# An antibody Fv against a LysR family transcriptional regulator

The target, a LysR family transcriptional regulator from Actinomycetes (possibly a single domain): MEHRDIEIFLALAEELHFGRTAGQLHVSPARVSQAIKKQERAIGAELFARTSRNVRLTLAGEQLRADLIPVYRGLRVGICGRLW

The starting Fv, numbered sequentially along its heavy and light chains: VH: QVQLVQSGGEVKKPGASVKVSCKASGYTSTDLAWSWVRQAPGQGLEWMGWIDTEDGETNYEQKFQGRVTMTTDTSTGTAYMELRSLTSDDTAVYYCARDELEYYWSPSEEYDEVWGQGTTVTVSS VL: DIQLTQSPDSLAVSLGERATINCKSSQSLFYNKNGKNDLAWYQQKPGQPPKLLIYWASRRASGVPDRFSGSGSGTDFTLTISSLQAEDVAVYYCQQEYDNPLTFGGGTKVDIK

Predicted starting complex, target first:
């Protein structure tokens, strides 16, 4: 899972809105949808459930979010300058 | 105002298939969902599934999985629902509805859900 | 699958009086991350397609008269018609949009007493 894939997933998990996520990341909503579908294929589970009026995290999506938050913090610290 | 016009009523024999069309007249957009709902005589509403026009994603009610195919033709603003292997239990009025996808920018003050007039499908021997 | 139970099955109310329709969900329709209850109410008059009245449990759809209001959260929801009019004779359905497959309640027929 690439850094950009983690960023897209975490942004969508926070916004629960494809349009706002796309705006934050300067991509189209279709690009966000495609990136999420790629992750779902790789994991073998749906990460988001959607209806015509709503976007929610699935159980798998909640677990992935919990796993990725510590990893993403570590990547941001490494990218922005390590204290060593 | 958008209007949804459905294809005409049909009489089918058990084992046949039916394909109902639903055409949007007036202004149309590709960021919509199409839902299909049916209603057997004297009974309540039954959701069949929906299709996202942006990425072609479908979600079908399990009882129709394998028997239903929902498609769209964006060049004509038309949605289709095909139901195969018909039985007398499939006798119903079939409705299409078009709904604005909430997960693009926040909806305006006006939430626009439009329904077709219904298509009667009768399955008899 | 989420089951919706409507009560009563039918209701007769005098013109100008209050009509109250209940919908109970087999599981919560509240999603705490967005603060919404994904419950809609529909009106269906004889020979017509359904018409959306209320979405997100309490938000009135465009063009719906103020006498229609929705309330409730989680598993218990109510549609209220504060002053029943002759044109309100219909069958009313709740629908959940929390999870696929989307499901409808069994309907409540409202008549003038």
């Amino acid at each position: 899972m690439e850094h950009r894939d983690i960023e897209i997933f975490l942004a969508l998990a926070e916004e629960l809105h494809f349009g706002r996520t796309a705006g934050q990341l300067h991509v189209s909503p279709a690009r966000v949808s495609q990136a999420i579908k790629k992750q779902e294929r790789a994991i073998g589970a749906e990460l988001f459930a959607r209806t015509s009026r709503n976007v929610r995290l699935t159980l798998a999506g909640e677990q992935l979010r919990a796993d990725l938050i510590p990893v993403y913090r570590g990547l941001r610290v490494g990218i922005c300058g390590r204290l060593w | 105002q958008v209007q949804l016009v459905q294809s005409g009523g049909e009489v089918k024999k058990p084992g046949a298939s039916v394909k109902v069309s639903c055409k949007a007249s007036g202004y149309t957009s590709t960021d919509l969902a199409w839902s299909w709902v049916r209603q057997a005589p004297g009974q309540g509403l039954e959701w069949m599934g929906w299709i996202d026009t942006e990425d072609g994603e479908t979600n079908y009610e399990q009882k129709f999985q394998g028997r239903v195919t929902m498609t769209t033709d964006t060049s004509t603003g038309t949605a289709y629902m095909e139901l195969r292997s018909l039985t007398s239990d499939d006798t119903a009025v079939y409705y299409c509805a078009r709904d604005e996808l909430e997960y693009y920018w926040s909806p305006s003050e006006e939430y626009d859900e439009v329904w077709g007039q219904g298509t009667t499908v009768t399955v008899s021997s | 699958d989420i089951q919706l139970t409507q009560s009563p099955d039918s209701l007769a109310v005098s013109l100008g009086e209050r009509a109250t329709i209940n919908c109970k969900s087999s599981q919560s329709l509240f999603y705490n991350k967005n603060g919404k209850n994904d419950l809609a109410w529909y009106q269906q008059k004889p020979g017509q397609p359904p018409k959306l009245l209320i979405y997100w449990a309490s938000r009135r759809a465009s063009g719906v008269p103020d006498r229609f209001s929705g309330s409730g959260s989680g598993t218990d929801f109510t549609l209220t018609i504060s002053s029943l009019q002759a044109e309100d004779v219909a069958v009313y359905y709740c629908q959940q949009e929390y999870d696929n497959p989307l499901t409808f309640g069994g309907g409540t027929k409202v008549d003038i007493k």

However plausible they look, all structures and binding effects here are computed, not measured.

## The CDR3 loops and heavy CDR2

How does heavy L101→V + heavy Y103→H + light Y98→G + light D99→N change affinity? Heavy L101 grazes target S52, while heavy Y103 packs against F18, R50 and V55 and makes backbone hydrogen bonds with F18 and G19. Light Y98 and D99 both hold target R56. Affinity probably stays about level. All four positions largely let go, but light D38 gains a salt bridge to R56, which may compensate.

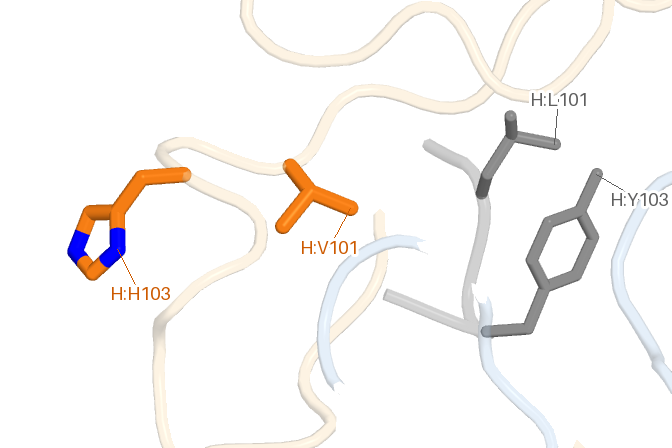
Heavy Y103→H and L101→V, with the old binder laid onto the new pose and no target residue near enough to draw; close-ups show old side chains gray, new ones orange and target residues blue. Throughout, dashed lines are the polar contacts of just the one model drawn; only those that persist from model to model count as bonds in the text.

Does heavy E57→I + light Y98→M weaken or strengthen binding? Heavy E57 forms salt bridges with target K37 and R50, and light Y98 lies against R56, hydrogen bonding to it through its backbone. Predicted binding weakens. The variant has no reliable pose, so the lost charge and lost ring remain suspects only.

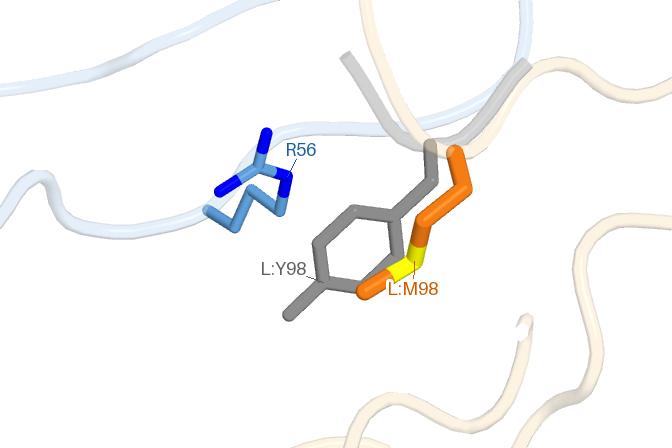
Light Y98→M beside target R56.

Does light E97→D + light D99→T impair binding? Light E97 pairs with target R53 and bonds to T51 through its backbone, while light D99 pairs with R56. No, predicted binding is left intact. The shorter acid keeps R53 and adds hydrogen bonds to T51 and N54, perhaps offsetting the lost R56 salt bridge.

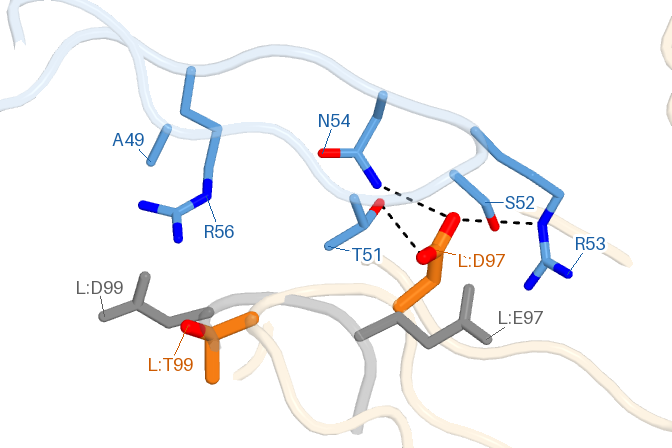
Light E97→D and D99→T with target T51, S52, R53, N54 and R56.

What does heavy D55→T + heavy E57→L + heavy D99→A + light L102→T do to affinity? Heavy D55 and E57 pair with target K37 and R50, heavy D99 binds S52 and R53, and light L102 rests on T51. It probably changes little. The three acids' salt bridges vanish, but light D38 and Q95 take up R53, suggesting that this arginine can switch partners.

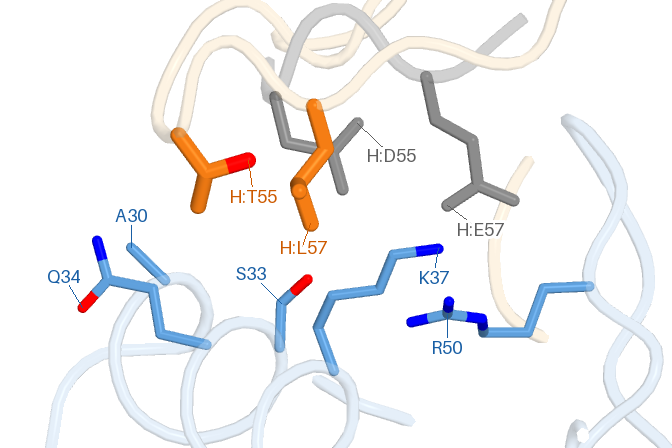
Heavy D55→T and E57→L with target A30, S33, K37 and R50.

## Light CDR1 and the target's 50–57 stretch

Is binding weaker or stronger with light Y31→D + light D38→T? Light Y31 packs against target L16 and R56 and hydrogen bonds to the L57 backbone, while light D38 bonds to N54. Weaker, the prediction says, with no dependable pose. Aspartate plausibly lacks the ring's surface and reach, though either substitution could be responsible.

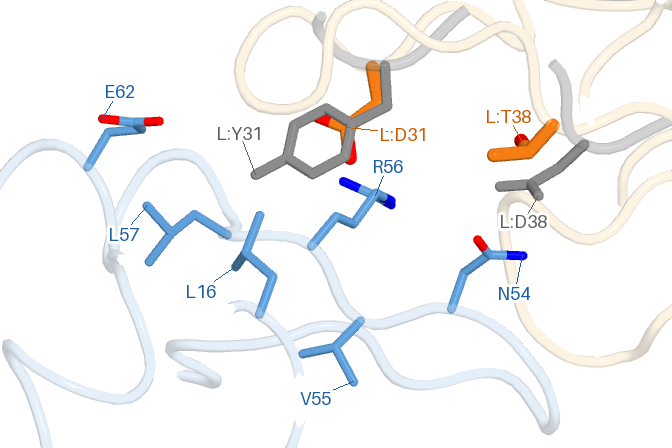
Light Y31→D and D38→T with target L16, N54, R56 and L57.

Does heavy W50→L + light E97→I impair binding? Both original residues contact target T51, and light E97 also pairs with R53. Yes, predicted binding suffers, and the complex is too uncertain to inspect. Isoleucine cannot balance an arginine's charge, which is one possible cause; the smaller residue at heavy 50 is another.

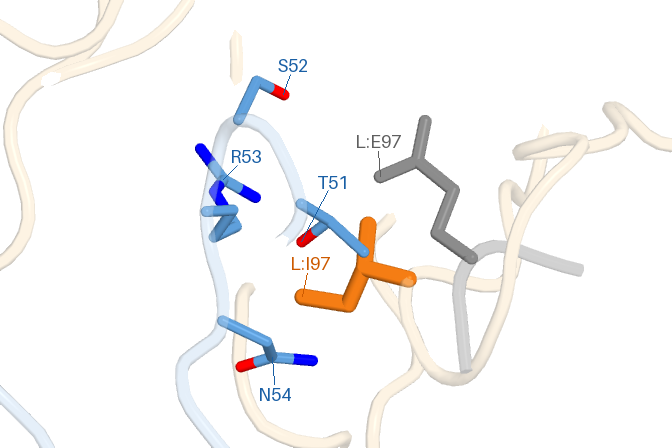
Light E97→I with target T51, S52, R53 and N54.

How does heavy E57→Y + heavy E100→S change affinity? Heavy E57 bridges target K37 and R50, whereas heavy E100 only brushes S52. It probably leaves affinity about the same. The serine makes no lasting contact, but the tyrosine packs against both basic residues, so contact with their long side chains may stand in for charge pairing.

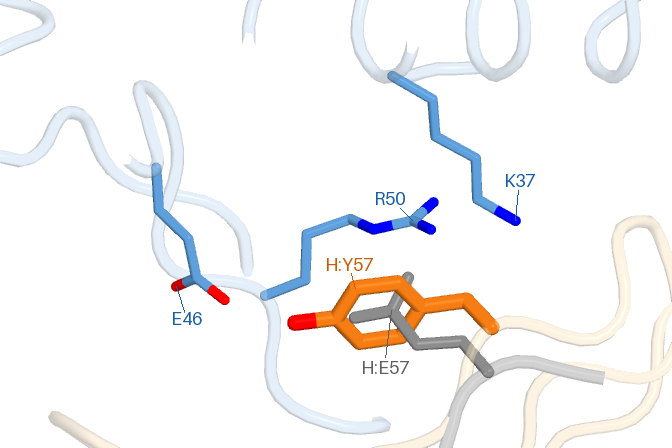
Heavy E57→Y with target K37, E46 and R50.

Does heavy E57→G + heavy L101→K + heavy E113→L + light Y31→R weaken or strengthen binding? The two glutamates pair with target K37, R50 and R53, heavy L101 skims S52, and light Y31 contacts L16, R56 and L57. It is predicted to weaken binding, and no trustworthy pose emerges. Removing two acids and adding two bases likely suits this positively charged surface poorly.

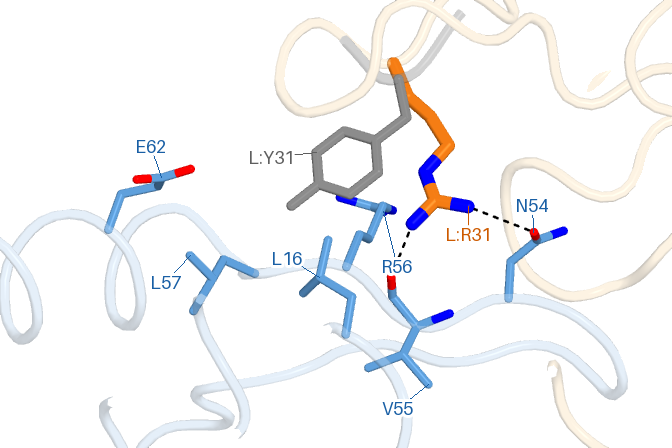
Light Y31→R with target L16, R56, L57 and E62.

## The heavy loops and the base of light CDR3

Does heavy D55→I + heavy Y103→D impair binding? Heavy D55 bonds to target S33 and pairs with K37 and R50, while heavy Y103 contacts F18, G19, R50 and V55. No, modelled binding holds. The new aspartate finds no stable partner, but the isoleucine packs against P29, S33 and R50. Heavy Y104 and W105 also gain packing, which may make up the difference.

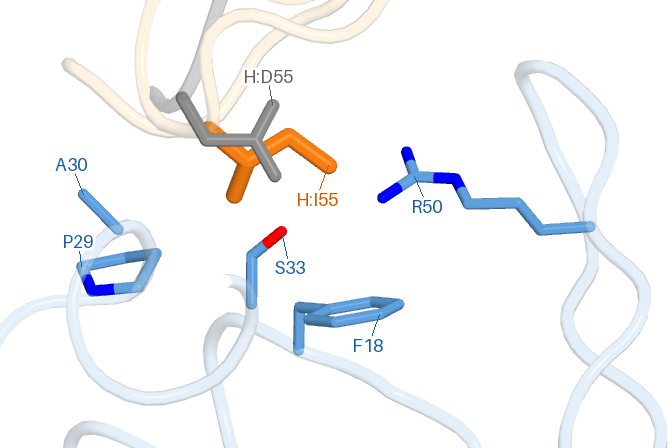
Heavy D55→I with target P29, S33 and R50, the old binder laid onto the new pose.

How does heavy Y104→L + light Y98→H change affinity? Heavy Y104 leans on target P29 and bonds to H17 through its backbone, and light Y98 lies against R56. It probably lowers affinity. Two large rings are replaced at once, and without a credible pose the cause stays open.

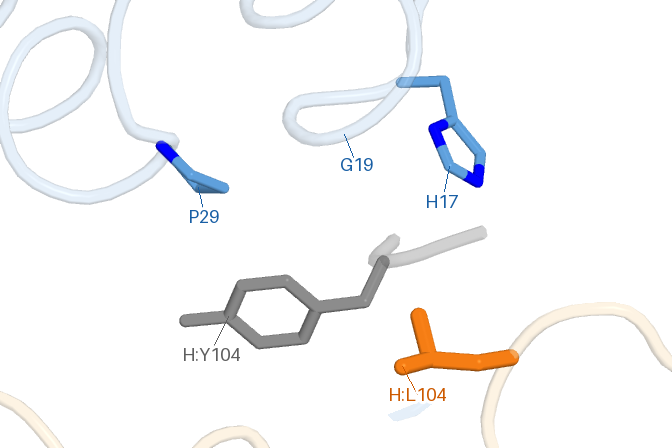
Heavy Y104→L with target H17, G19 and P29, the variant laid onto the earlier pose.

Does heavy E113→D + light L102→Y weaken or strengthen binding? Heavy E113 pairs with target R53, and light L102 packs against T51. Neither; predicted binding is steady. The tyrosine keeps T51, while the aspartate appears too short for R53. A new hydrogen bond from light Y42 to R53 and a salt bridge from heavy E109 to R20 may cover the loss.

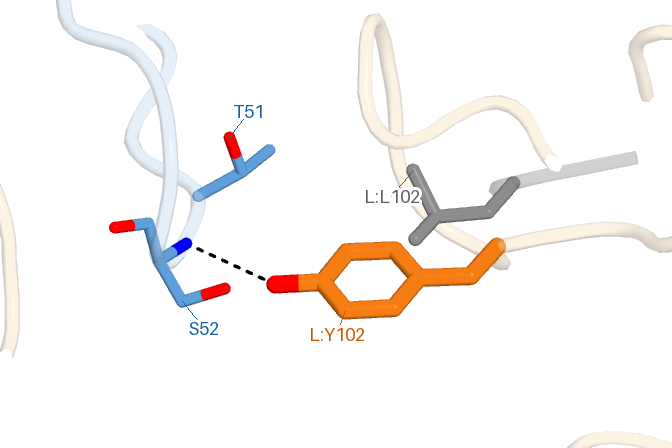
Light L102→Y with target T51 and S52.

Does heavy E102→D + light N100→S impair binding? Heavy E102 packs against target R53 and makes backbone bonds to H17 and S52, while light N100 bonds to the R50 backbone. Yes, in the prediction, and the pose becomes uncertain. Both side chains shorten, so lost reach is possible, although heavy E102 has lost these contacts in other variants without harm.

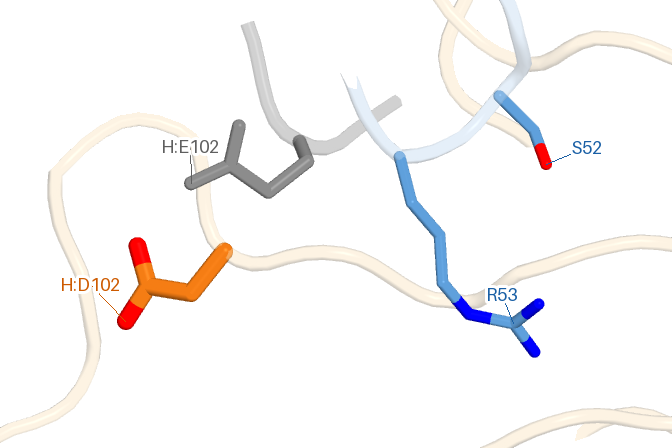
Heavy E102→D with target S52 and R53, the variant laid onto the earlier pose.

## Around target R50, R53 and R56

How does heavy D52→F + light E97→D change affinity? Heavy D52 forms a salt bridge with target R50, and light E97 holds T51 and R53. It probably raises affinity, and this variant replaces the starting design as the running best. The phenylalanine packs against R50, as aromatic rings often do with arginine. The aspartate keeps its salt bridge and hydrogen bonds along T51, S52 and R53, while light Y42 and Q95 also bond to R53. Light E97→D appeared earlier in a neutral pair, so it cannot take sole credit.

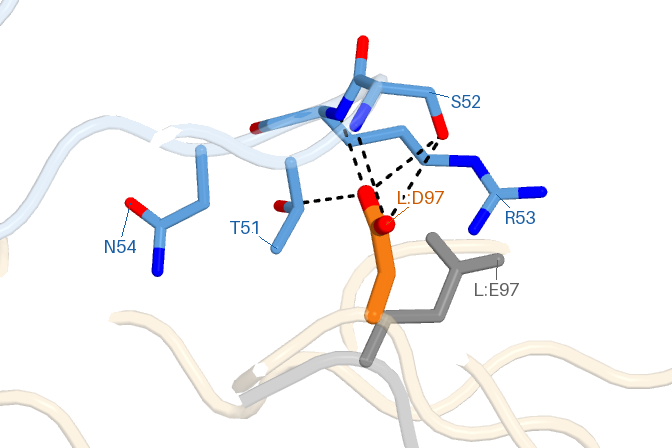
Light E97→D with target T51, S52, R53 and N54.

Does heavy E57→D + heavy Y104→K weaken or strengthen binding? In the running best, heavy E57 pairs with target K37 and R50, and heavy Y104 rests on P29. Neither, by prediction, so the running best stands. The aspartate keeps both salt bridges. The lysine merely skims H17 and G19, suggesting that the tyrosine's P29 contact is dispensable here.

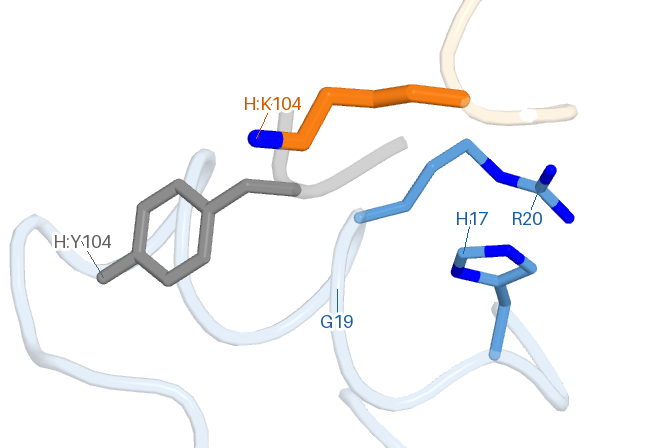
Heavy Y104→K with target H17, G19 and R20, the old binder laid onto the new pose.

Does heavy D55→N + light Y98→R impair binding? Heavy D55 bonds to target S33 and pairs with R50, while light Y98 lies against R56. Yes, predicted binding falls. The asparagine loses both interactions, and the arginine keeps its R56 contacts but brings like charges together. Repulsion is the likelier culprit, since earlier variants tolerated uncharged residues at heavy 55.

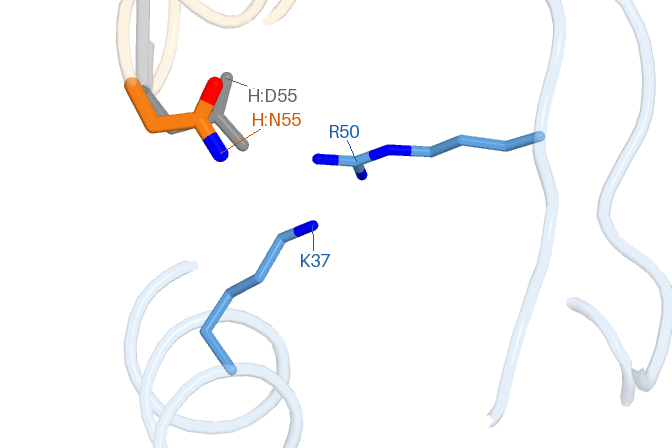
Heavy D55→N with target K37 and R50, the old binder laid onto the new pose.

What does light Y98→F + light L102→E do to affinity? Light Y98 contacts target R56 with its ring and backbone, and light L102 packs against T51. It probably raises affinity, and both substitutions join the running best. Phenylalanine preserves the R56 contacts without a hydroxyl. The glutamate hydrogen bonds to the side chain and backbone of S52, which light D97 releases. That polar fit may explain the gain, though neither substitution is tested alone.

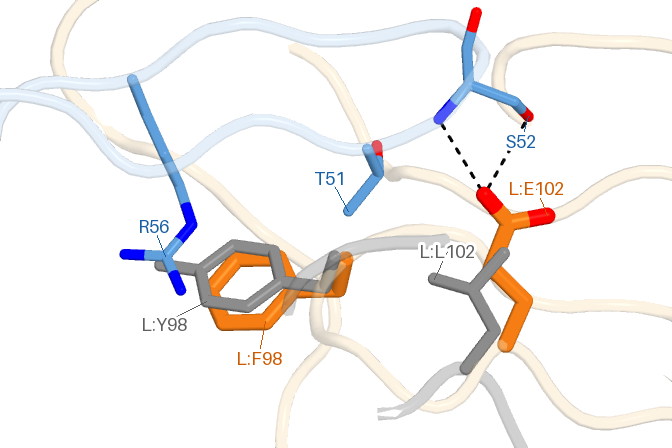
Light Y98→F and L102→E with target T51, S52 and R56.

Does heavy W50→Q + heavy E57→D + light D38→L + light D99→T weaken or strengthen binding? Heavy W50 covers target R50, T51 and S52, and heavy E57 pairs with R50. Light D38 bonds to N54, and light D99 pairs with R56. Predicted binding strengthens, and all four carry forward. The glutamine bonds to S52 and the leucine packs against N54, while the other two make only glancing contact. Light N34 regains its bond to N54, and light W56 engages R53. A closer fit around this target loop may outweigh two lost salt bridges.

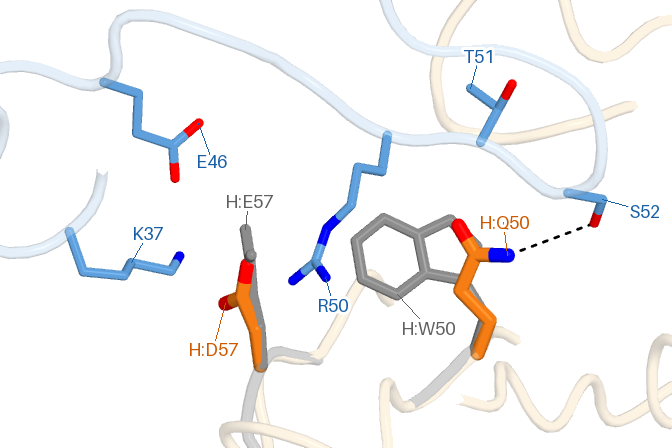
Heavy W50→Q and E57→D with target K37, R50, T51 and S52, the old binder laid onto the new pose.

Does heavy Y104→H + light K33→R impair binding? Heavy Y104 now shares a backbone hydrogen bond with target G19, and light K33 pairs with E62. No, predicted binding improves, making this variant the running best. The histidine keeps G19, packs against R50 and bonds to the T51 backbone. The arginine keeps E62 and spreads over L16, L57 and R65. These added contacts seem to outweigh the like charge on R65.

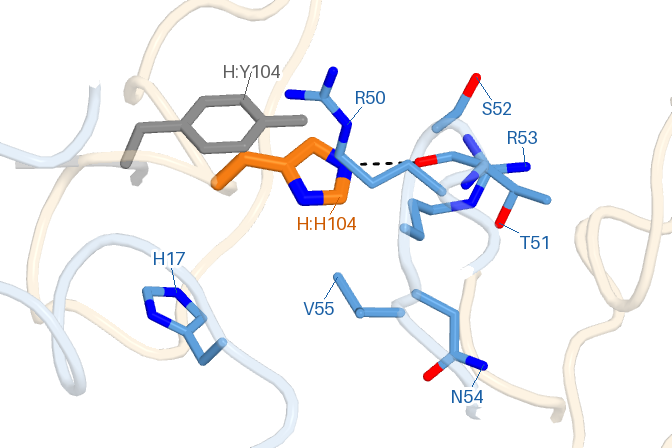
Heavy Y104→H with target H17, R50, T51 and S52.

## The whole interface

The best design overall carries heavy W50→Q + D52→F + E57→D + Y104→H and light K33→R + D38→L + E97→D + Y98→F + D99→T + L102→E. Its interface is confidently modelled, and its predicted binding is far better than the starting design's.

Its sequence: VH: QVQLVQSGGEVKKPGASVKVSCKASGYTSTDLAWSWVRQAPGQGLEWMGQIFTEDGDTNYEQKFQGRVTMTTDTSTGTAYMELRSLTSDDTAVYYCARDELEYHWSPSEEYDEVWGQGTTVTVSS VL: DIQLTQSPDSLAVSLGERATINCKSSQSLFYNRNGKNLLAWYQQKPGQPPKLLIYWASRRASGVPDRFSGSGSGTDFTLTISSLQAEDVAVYYCQQDFTNPETFGGGTKVDIK

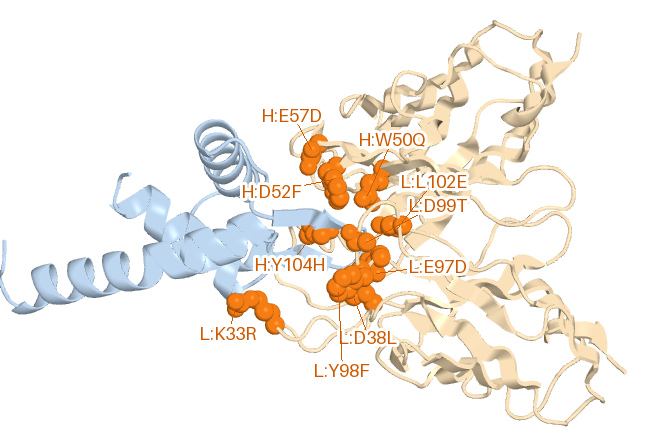
The final complex, with the target pale blue, the binder pale orange and the side chains that differ from the start as orange spheres.

The predictions favor a binder that surrounds the target's R50–R56 stretch with a mix of acids, rings and hydrogen bonding groups. Target R53 takes acids at light 97 and heavy 113, hydrogen bonds from light Y42 and Q95, and packing from heavy Y111 and light W56. Target R50 suits rings at heavy 52 and 104, with acids at heavy 55 and 57 that also contact K37, although those charges can be traded for packing.

Target S52 favors polar partners, such as heavy Q50 and light E102. Toward L16, L57 and E62, the predictions favor tyrosine at light 31 and a long basic residue at light 33.

They argue against placing a positive charge at light 98 beside target R56, swapping light Y31 for a charged residue, or making light 97 hydrophobic. Each warning comes from combined substitutions, so none is isolated. Adding acid everywhere is not the answer either: the best design gives up aspartates at heavy 52, light 38 and light 99.